# Tuning an antibody Fv against a Bacillaceae tRNA methyltransferase

The starting design was an antibody Fv seated against a mostly helical surface of a Bacillaceae tRNA methyltransferase, possibly a single domain of it. All structures and binding effects here were inferred by computation, not observed in experiments.

Target sequence: MKLIQNMVNYKVNIITGAELFKYARQFNVKISREDAEKIADYVRGKQLDIFDDEARSKALKDIAKITSPLTAKEINRVFVLLAK

Starting design: VH: QVQLVQSGAEVKKPGASVKVSCKASGYTFDRYAIHWVRQAPGQGLEWMGRILVFLNWPKYAPRLQDRVTMTRDTSTSTVYMELSSLRSEDTAVYYCARTGVSHLEYWGQGTTVTVSS VL: DVVMTQSPLSLPVTLGQPASISCKSSQSLEFFQGEQYLNWFQQRPGQSPRRLIYEASNRDSGVPDRFSGSGSGTDFTLKISRVEAEDVGVYYCMQYRKLPFTFGQGTRLEIK

The predicted pose of the binder on its target:
Amino acid sequence: MKLIQNMVNYKVNIITGAELFKYARQFNVKISREDAEKIADYVRGKQLDIFDDEARSKALKDIAKITSPLTAKEINRVFVLLAK
Amino acid sequence: QVQLVQSGAEVKKPGASVKVSCKASGYTFDRYAIHWVRQAPGQGLEWMGRILVFLNWPKYAPRLQDRVTMTRDTSTSTVYMELSSLRSEDTAVYYCARTGVSHLEYWGQGTTVTVSS
Amino acid sequence: DVVMTQSPLSLPVTLGQPASISCKSSQSLEFFQGEQYLNWFQQRPGQSPRRLIYEASNRDSGVPDRFSGSGSGTDFTLKISRVEAEDVGVYYCMQYRKLPFTFGQGTRLEIK
């Protein structure tokens, strides 16, 4: 059953920086509003599959480059909650 | 502050079903997952599955997926685990546990389920 | 499934002496940036499990600093620098790198 996974991946694909920042605060994930905007711009349109370890790892490496290694680690906490 | 309070002990016959509740308090219920872990007498811990509350999305251990169902009731901040077609080897203490940043941070008190002829 | 193997399974220790528990996984628990997806739990007699260490080496709030975790990849260790009477119980490692989550068999720590 992949329906819910597709929904989550779709939401990630269209997420705004404002939404990402809001969710991060709700889950006690420490990222700045500026980094949230950069991440949202990065993921939009990529059709990222956060449930695939290799796709997720590549995305996190890219996110670390456009923000920081610490921000990428914080974002991965959200991915782990959803994927595991 | 965070509390998970489980329903009381159950005694069941083989072939029956049991439904254990886990009532959460002290945090925003639908922003986390609730896991179920069981422990047979004198044995170790076995992960049964989890429900991601805000998506109402269960995932089950493959060994149990045909017999276990996890549900939630957001109005009462309660998660349920139901195990069907009970066998004597299902005799165990059943724990619910909430995920934080890393998994299984807060645990319920446990619910003893005894399956006997 | 990722198999978690603990040793020893029984660990009698003299009060005040160190204790060391090994946990080995059948697959690497490492992910992005060297994060280790392994937790340690303590279960005192008659109680629910309690998390001690998360991500292999981070002590939870309220856990005494005599507890420390280390290791990476497939080999992990929990150490107690000076065992106290309250440390009696069973210790479990758990991996959350892959579903299903799996625990080691447990190590029963006793005061001899």

Numbering is sequential along each chain, not an antibody scheme. Binder residues are marked heavy or light, and unmarked residues belong to the target.

Heavy W57 lay against I4, Q5 and F51, heavy L52 against L81 and L82, and heavy R31 and heavy F54 beside F27. Light F31 and light F32 covered a helical patch around L60, while light CDR3 met D53 and the terminal K84. This design was the first baseline.

## Design 1: heavy R31N/W57F

The paired substitutions heavy R31N/W57F, in CDR1 and CDR2, were predicted to be damaging. The asparagine stayed against F27 and hydrogen-bonded to the Q26 backbone. The phenylalanine kept the tryptophan's partners and added M1, while heavy V101 lost R77. A smaller ring may have filled the patch less well, but neither substitution was isolated.

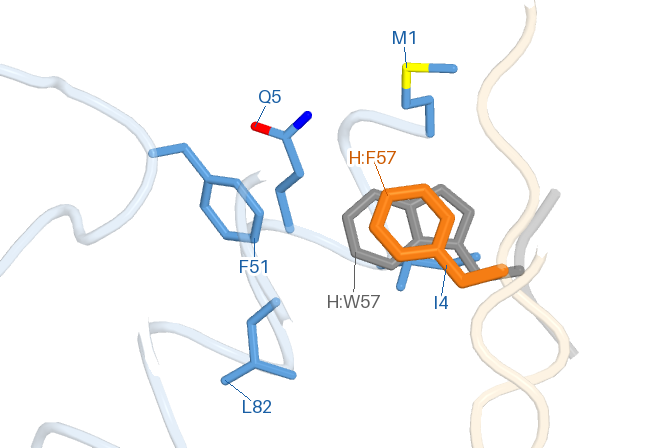
Heavy W57F, with the old side chain gray, the new one orange, and target residues M1, I4, Q5, F51 and L82 blue. Only one of the repeated predictions is pictured each time, with dashes for its possible hydrogen bonds; a bond that most other predictions lack is treated as absent in the text.

## Design 2: light F32A

Trimming CDR1 with light F32A was predicted to be damaging. The ring had rested on L60, K61 and A72, whereas alanine reached only S57. Neighboring light Q33 also lost its hydrogen bond to the P69 backbone. The phenylalanine probably both buried nonpolar surface and steadied the loop.

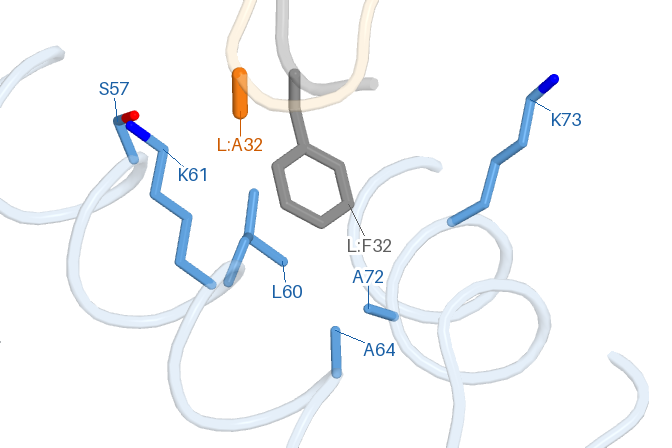
Light F32A beside target S57, L60, K61 and A72.

## Design 3: light R97Y/L99F

In CDR3, light R97Y/L99F was predicted to be damaging. Tyrosine kept the backbone hydrogen bond to K84 and removed a positive charge near that lysine, but gave up the salt bridge to D53. Phenylalanine added A83 to the leucine's K84 contact. The missing salt bridge was a plausible cause, though the pairing left that open.

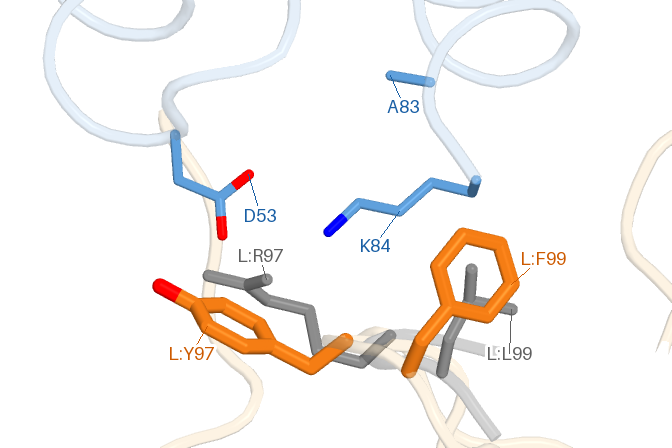
Light R97Y/L99F with target D53, A83 and K84.

## Design 4: light Y37F

The prediction for light Y37F, in CDR1, was that it would be damaging. The ring still touched V80, but without its hydroxyl it could not hydrogen-bond to N76. Light F31 also lost R56. The tyrosine seemed suited to a spot where a polar amide adjoined a nonpolar side chain.

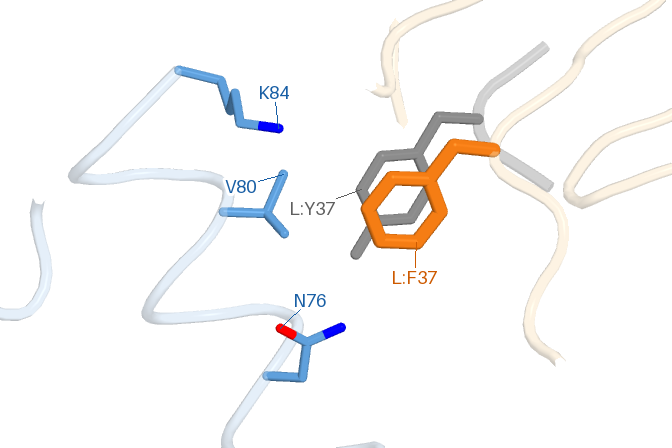
Light Y37F near target N76, V80 and K84.

## Design 5: heavy R31K/H103P

Heavy R31K/H103P, spanning CDR1 and CDR3, was predicted to be tolerated, and the baseline stayed. Lysine preserved the charge and the contacts with Q26 and F27, adding a hydrogen bond to the Q26 backbone. The histidine had only grazed V80 and K84, so proline's lack of lasting contact may have cost little. Elsewhere, light F32 gained S57 and N76, and heavy V101 lost R77.

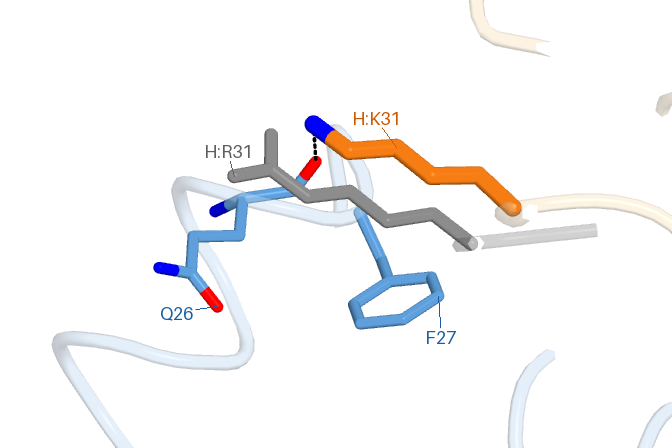
Heavy R31K beside target Q26 and F27.

## Design 6: heavy R50N

Heavy R50N, in CDR2, was predicted to be tolerated and was not kept. Asparagine hydrogen-bonded to the K84 backbone as arginine had, suggesting that a neutral donor sufficed. Heavy K59 moved its hydrogen bond from the backbone of A83 to that of L82 and came against K84.

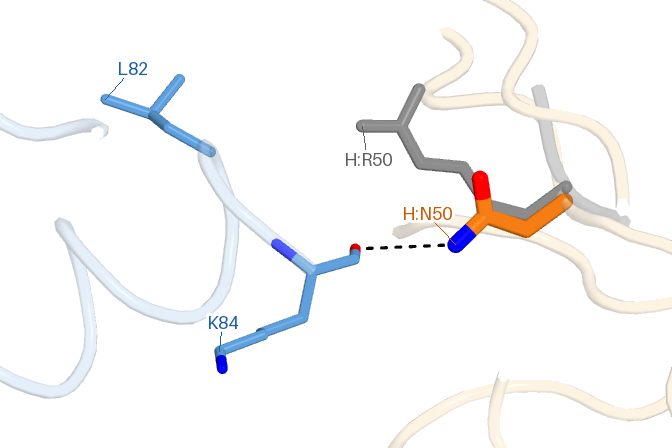
Heavy R50N with target L82 and K84.

## Design 7: light F101D

Placing an acid in CDR3 through light F101D was predicted to be damaging. Phenylalanine had leaned on K84, but aspartate found no stable partner, despite the lysine's opposite charge. A carboxylate is costly to remove from water, and this one apparently earned nothing in return.

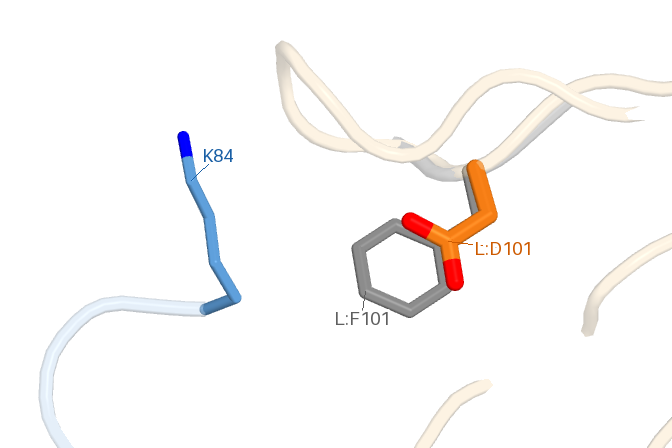
Light F101D near target K84.

## Design 8: heavy F54D

The CDR2 substitution heavy F54D was predicted to be damaging. The aromatic contact with F27 disappeared, and aspartate made no persistent contact in its place. A short, charged side chain was probably a poor match for that nonpolar ring.

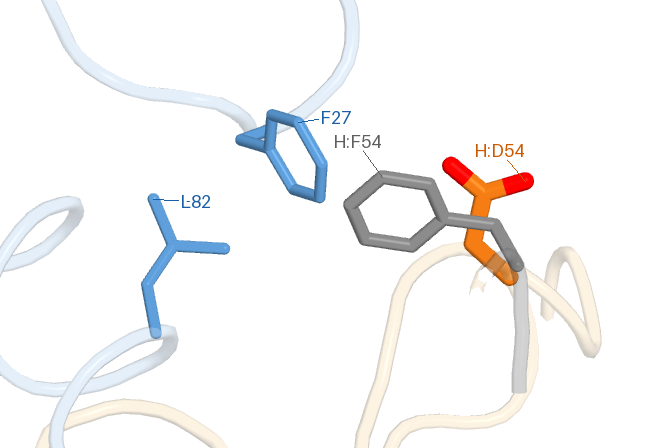
Heavy F54D with target F27 and L82.

## Design 9: heavy W57I

Heavy W57I, also in CDR2, was predicted to be severely damaging. Tryptophan had spanned I4, Q5 and F51, while isoleucine held only I4. Heavy K59 lost its hydrogen bond to the A83 backbone too. Hydrophobicity alone appeared insufficient at a site that accommodated a broad, flat ring.

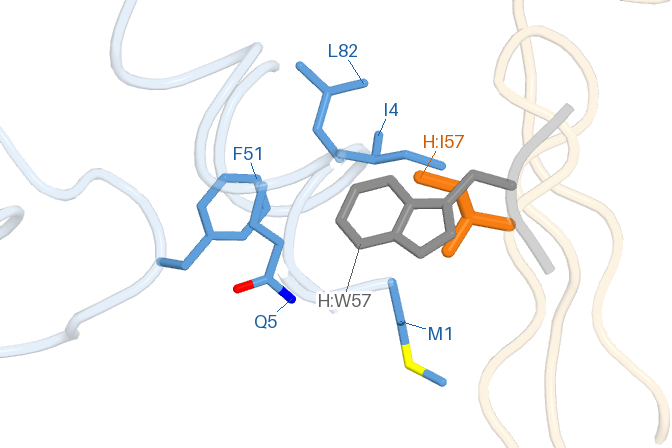
Heavy W57I among target M1, I4, Q5, F51 and L82.

## Design 10: light Y96F

Removing a CDR3 hydroxyl with light Y96F was predicted to be advantageous, and this became the baseline. Tyrosine had merely brushed K84. Phenylalanine settled against V80, and its backbone hydrogen-bonded to K84, perhaps because the less polar ring could sit closer. Light E55 gained a salt bridge to R77. Heavy V101 lost R77, as it had in both tolerated and damaging designs, so that loss explained little.

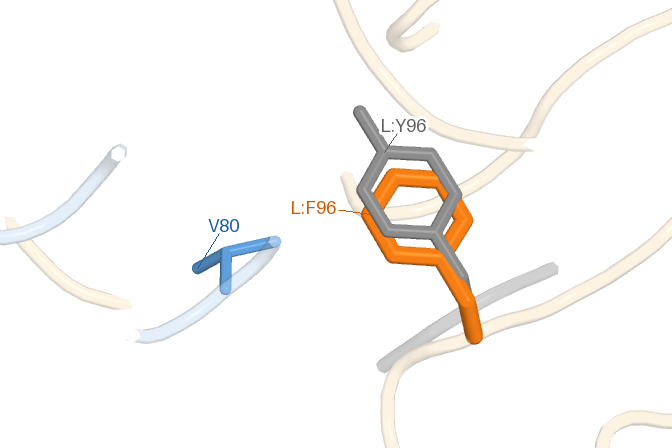
Light Y96F beside target V80.

## Design 11: heavy R31L

On the new baseline, heavy R31L in CDR1 was predicted to be strongly damaging. Here the arginine had both touched Q26 and hydrogen-bonded to its backbone. Leucine touched Q26 and F27 but lacked that bond, and the salt bridge from light E55 to R77 vanished. Leaving a polar backbone group without its partner may have contributed.

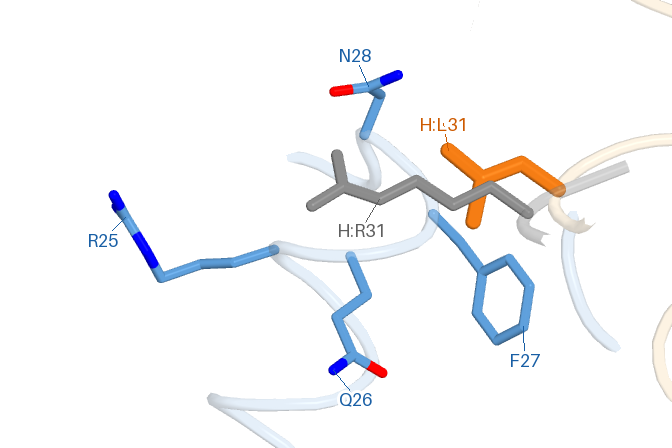
Heavy R31L against target R25, Q26, F27 and N28.

## Design 12: heavy H103Y/light L99R

Changing both CDR3 loops with heavy H103Y/light L99R was predicted to be damaging. In this baseline the histidine contacted V80 and L81 and hydrogen-bonded to the V80 backbone; tyrosine kept all but L81. Arginine traded the leucine's packing against K84 for hydrogen bonds to the A83 and K84 backbones. Light F31 lost D53, and light E55 lost R77. These losses may have outweighed the new bonds, but neither substitution could be singled out.

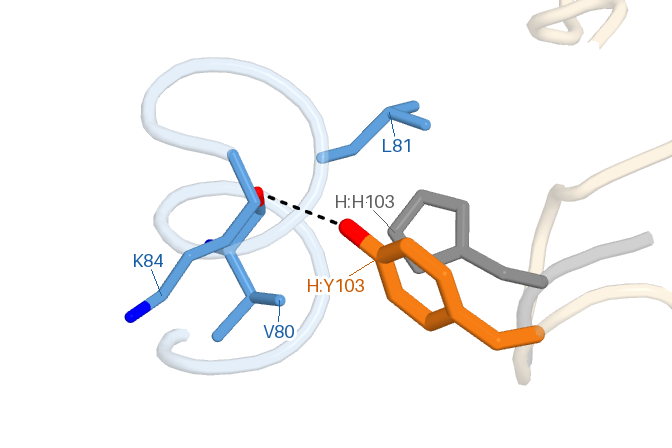
Heavy H103Y with target V80, L81 and K84.

## Design 13: heavy R31S

Heavy R31S, in CDR1, was predicted to be advantageous and joined light Y96F in the baseline. Serine gave up the arginine's packing against Q26 but retained the hydrogen bond to its backbone. The backbone of heavy D30 now bonded to Q26 as well, and heavy F54 reached Y23. A small polar residue may have let the loop approach more closely. Light E55 again lost R77, so that loss alone was unlikely to explain the leucine result.

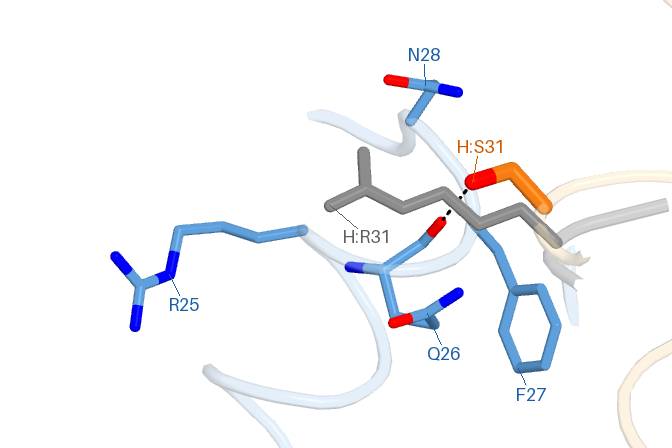
Heavy R31S against target R25, Q26, F27 and N28.

## Design 14: heavy D30T/light F101L

Together, heavy D30T/light F101L, in CDR1 and CDR3 respectively, were predicted to be advantageous, and both were carried forward. Threonine kept the backbone hydrogen bond to Q26 and bonded further to the same residue. Leucine let go of K84, heavy R50 lost its bond to the K84 backbone, and heavy F54 left Y23. The added bonding to Q26 could explain the gain, but it was not isolated. Since leucine also lacked stable target contact, aspartate's earlier penalty there may have owed more to charge than to losing K84.

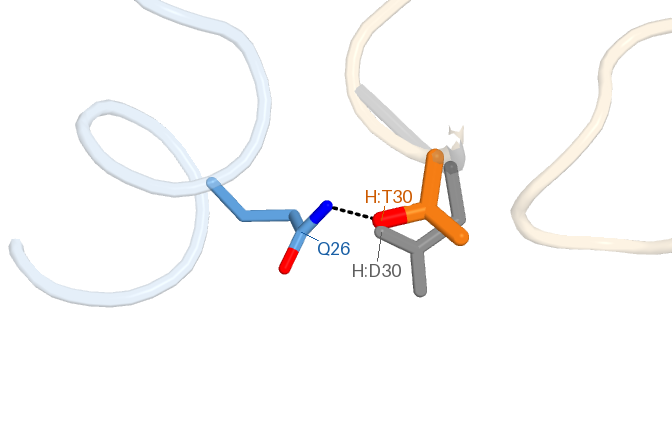
Heavy D30T beside target Q26.

## Design 15: heavy F54Y

Adding a hydroxyl in CDR2 with heavy F54Y was predicted to be tolerated, leaving the baseline unchanged. Both rings lay against Q26 and F27. The hydroxyl gained no hydrogen bond to the target, so the shared ring probably did the work.

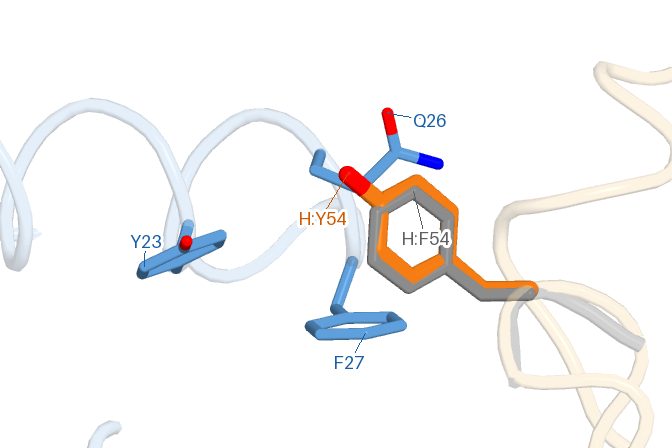
Heavy F54Y with target Y23, Q26 and F27.

## Design 16: heavy F54M/light F32L

Heavy F54M/light F32L, in CDR2 and CDR1 respectively, was predicted to be damaging. Methionine still met Q26 and F27, while leucine kept L60 and K61 but exchanged A72 for S57. Heavy T30 lost its hydrogen bonding to Q26, and heavy R50 lost contact with K84. Flexible side chains may have braced the loops less well than rings, although either substitution could have been responsible.

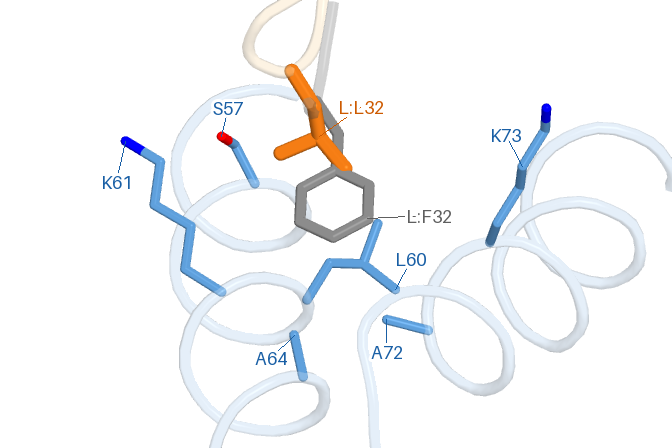
Light F32L among target S57, L60, K61 and A72.

## The final design: heavy D30T/R31S and light Y96F/F101L

Design 14 was the best overall. Its accumulated substitutions were predicted to be highly advantageous relative to the start, and its interface was modelled with confidence.

Final design: VH: QVQLVQSGAEVKKPGASVKVSCKASGYTFTSYAIHWVRQAPGQGLEWMGRILVFLNWPKYAPRLQDRVTMTRDTSTSTVYMELSSLRSEDTAVYYCARTGVSHLEYWGQGTTVTVSS VL: DVVMTQSPLSLPVTLGQPASISCKSSQSLEFFQGEQYLNWFQQRPGQSPRRLIYEASNRDSGVPDRFSGSGSGTDFTLKISRVEAEDVGVYYCMQFRKLPLTFGQGTRLEIK

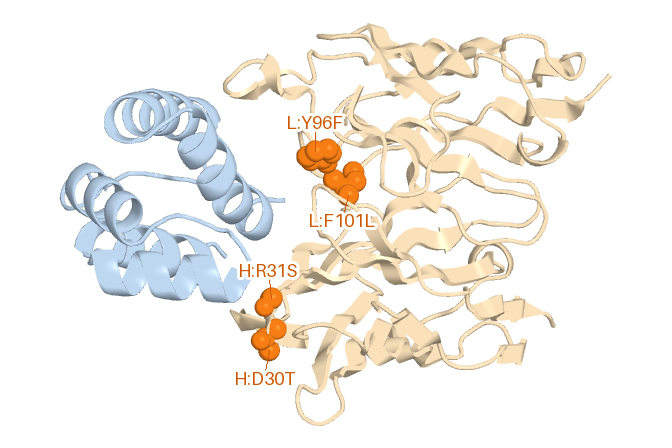
The whole final complex, with the target pale blue, the binder pale orange, and side chains that differ from the start as orange spheres.

## What this target wants from a binder

The predictions favored aromatic rings on the target's nonpolar patches: tryptophan at heavy 57 over I4 and F51, phenylalanine or tyrosine at heavy 54 against F27, and phenylalanine at light 32 over L60 and A72. Near V80, the value of a hydroxyl depended on position. Tyrosine was preferred at light 37, where it bonded to N76, and phenylalanine at light 96.

Around Q26, the predictions favored small hydrogen-bonding residues, namely serine at heavy 31 and threonine at heavy 30, the latter tested only alongside leucine at light 101. Arginine at light 97, paired with D53, and leucine at light 99 looked worth keeping, though that evidence also came from combined substitutions. Heavy 50 accepted either arginine or asparagine.

The predictions argued most strongly against isoleucine at heavy 57 and leucine at heavy 31. They also disfavored alanine at light 32 and aspartate in place of the rings at heavy 54 or light 101.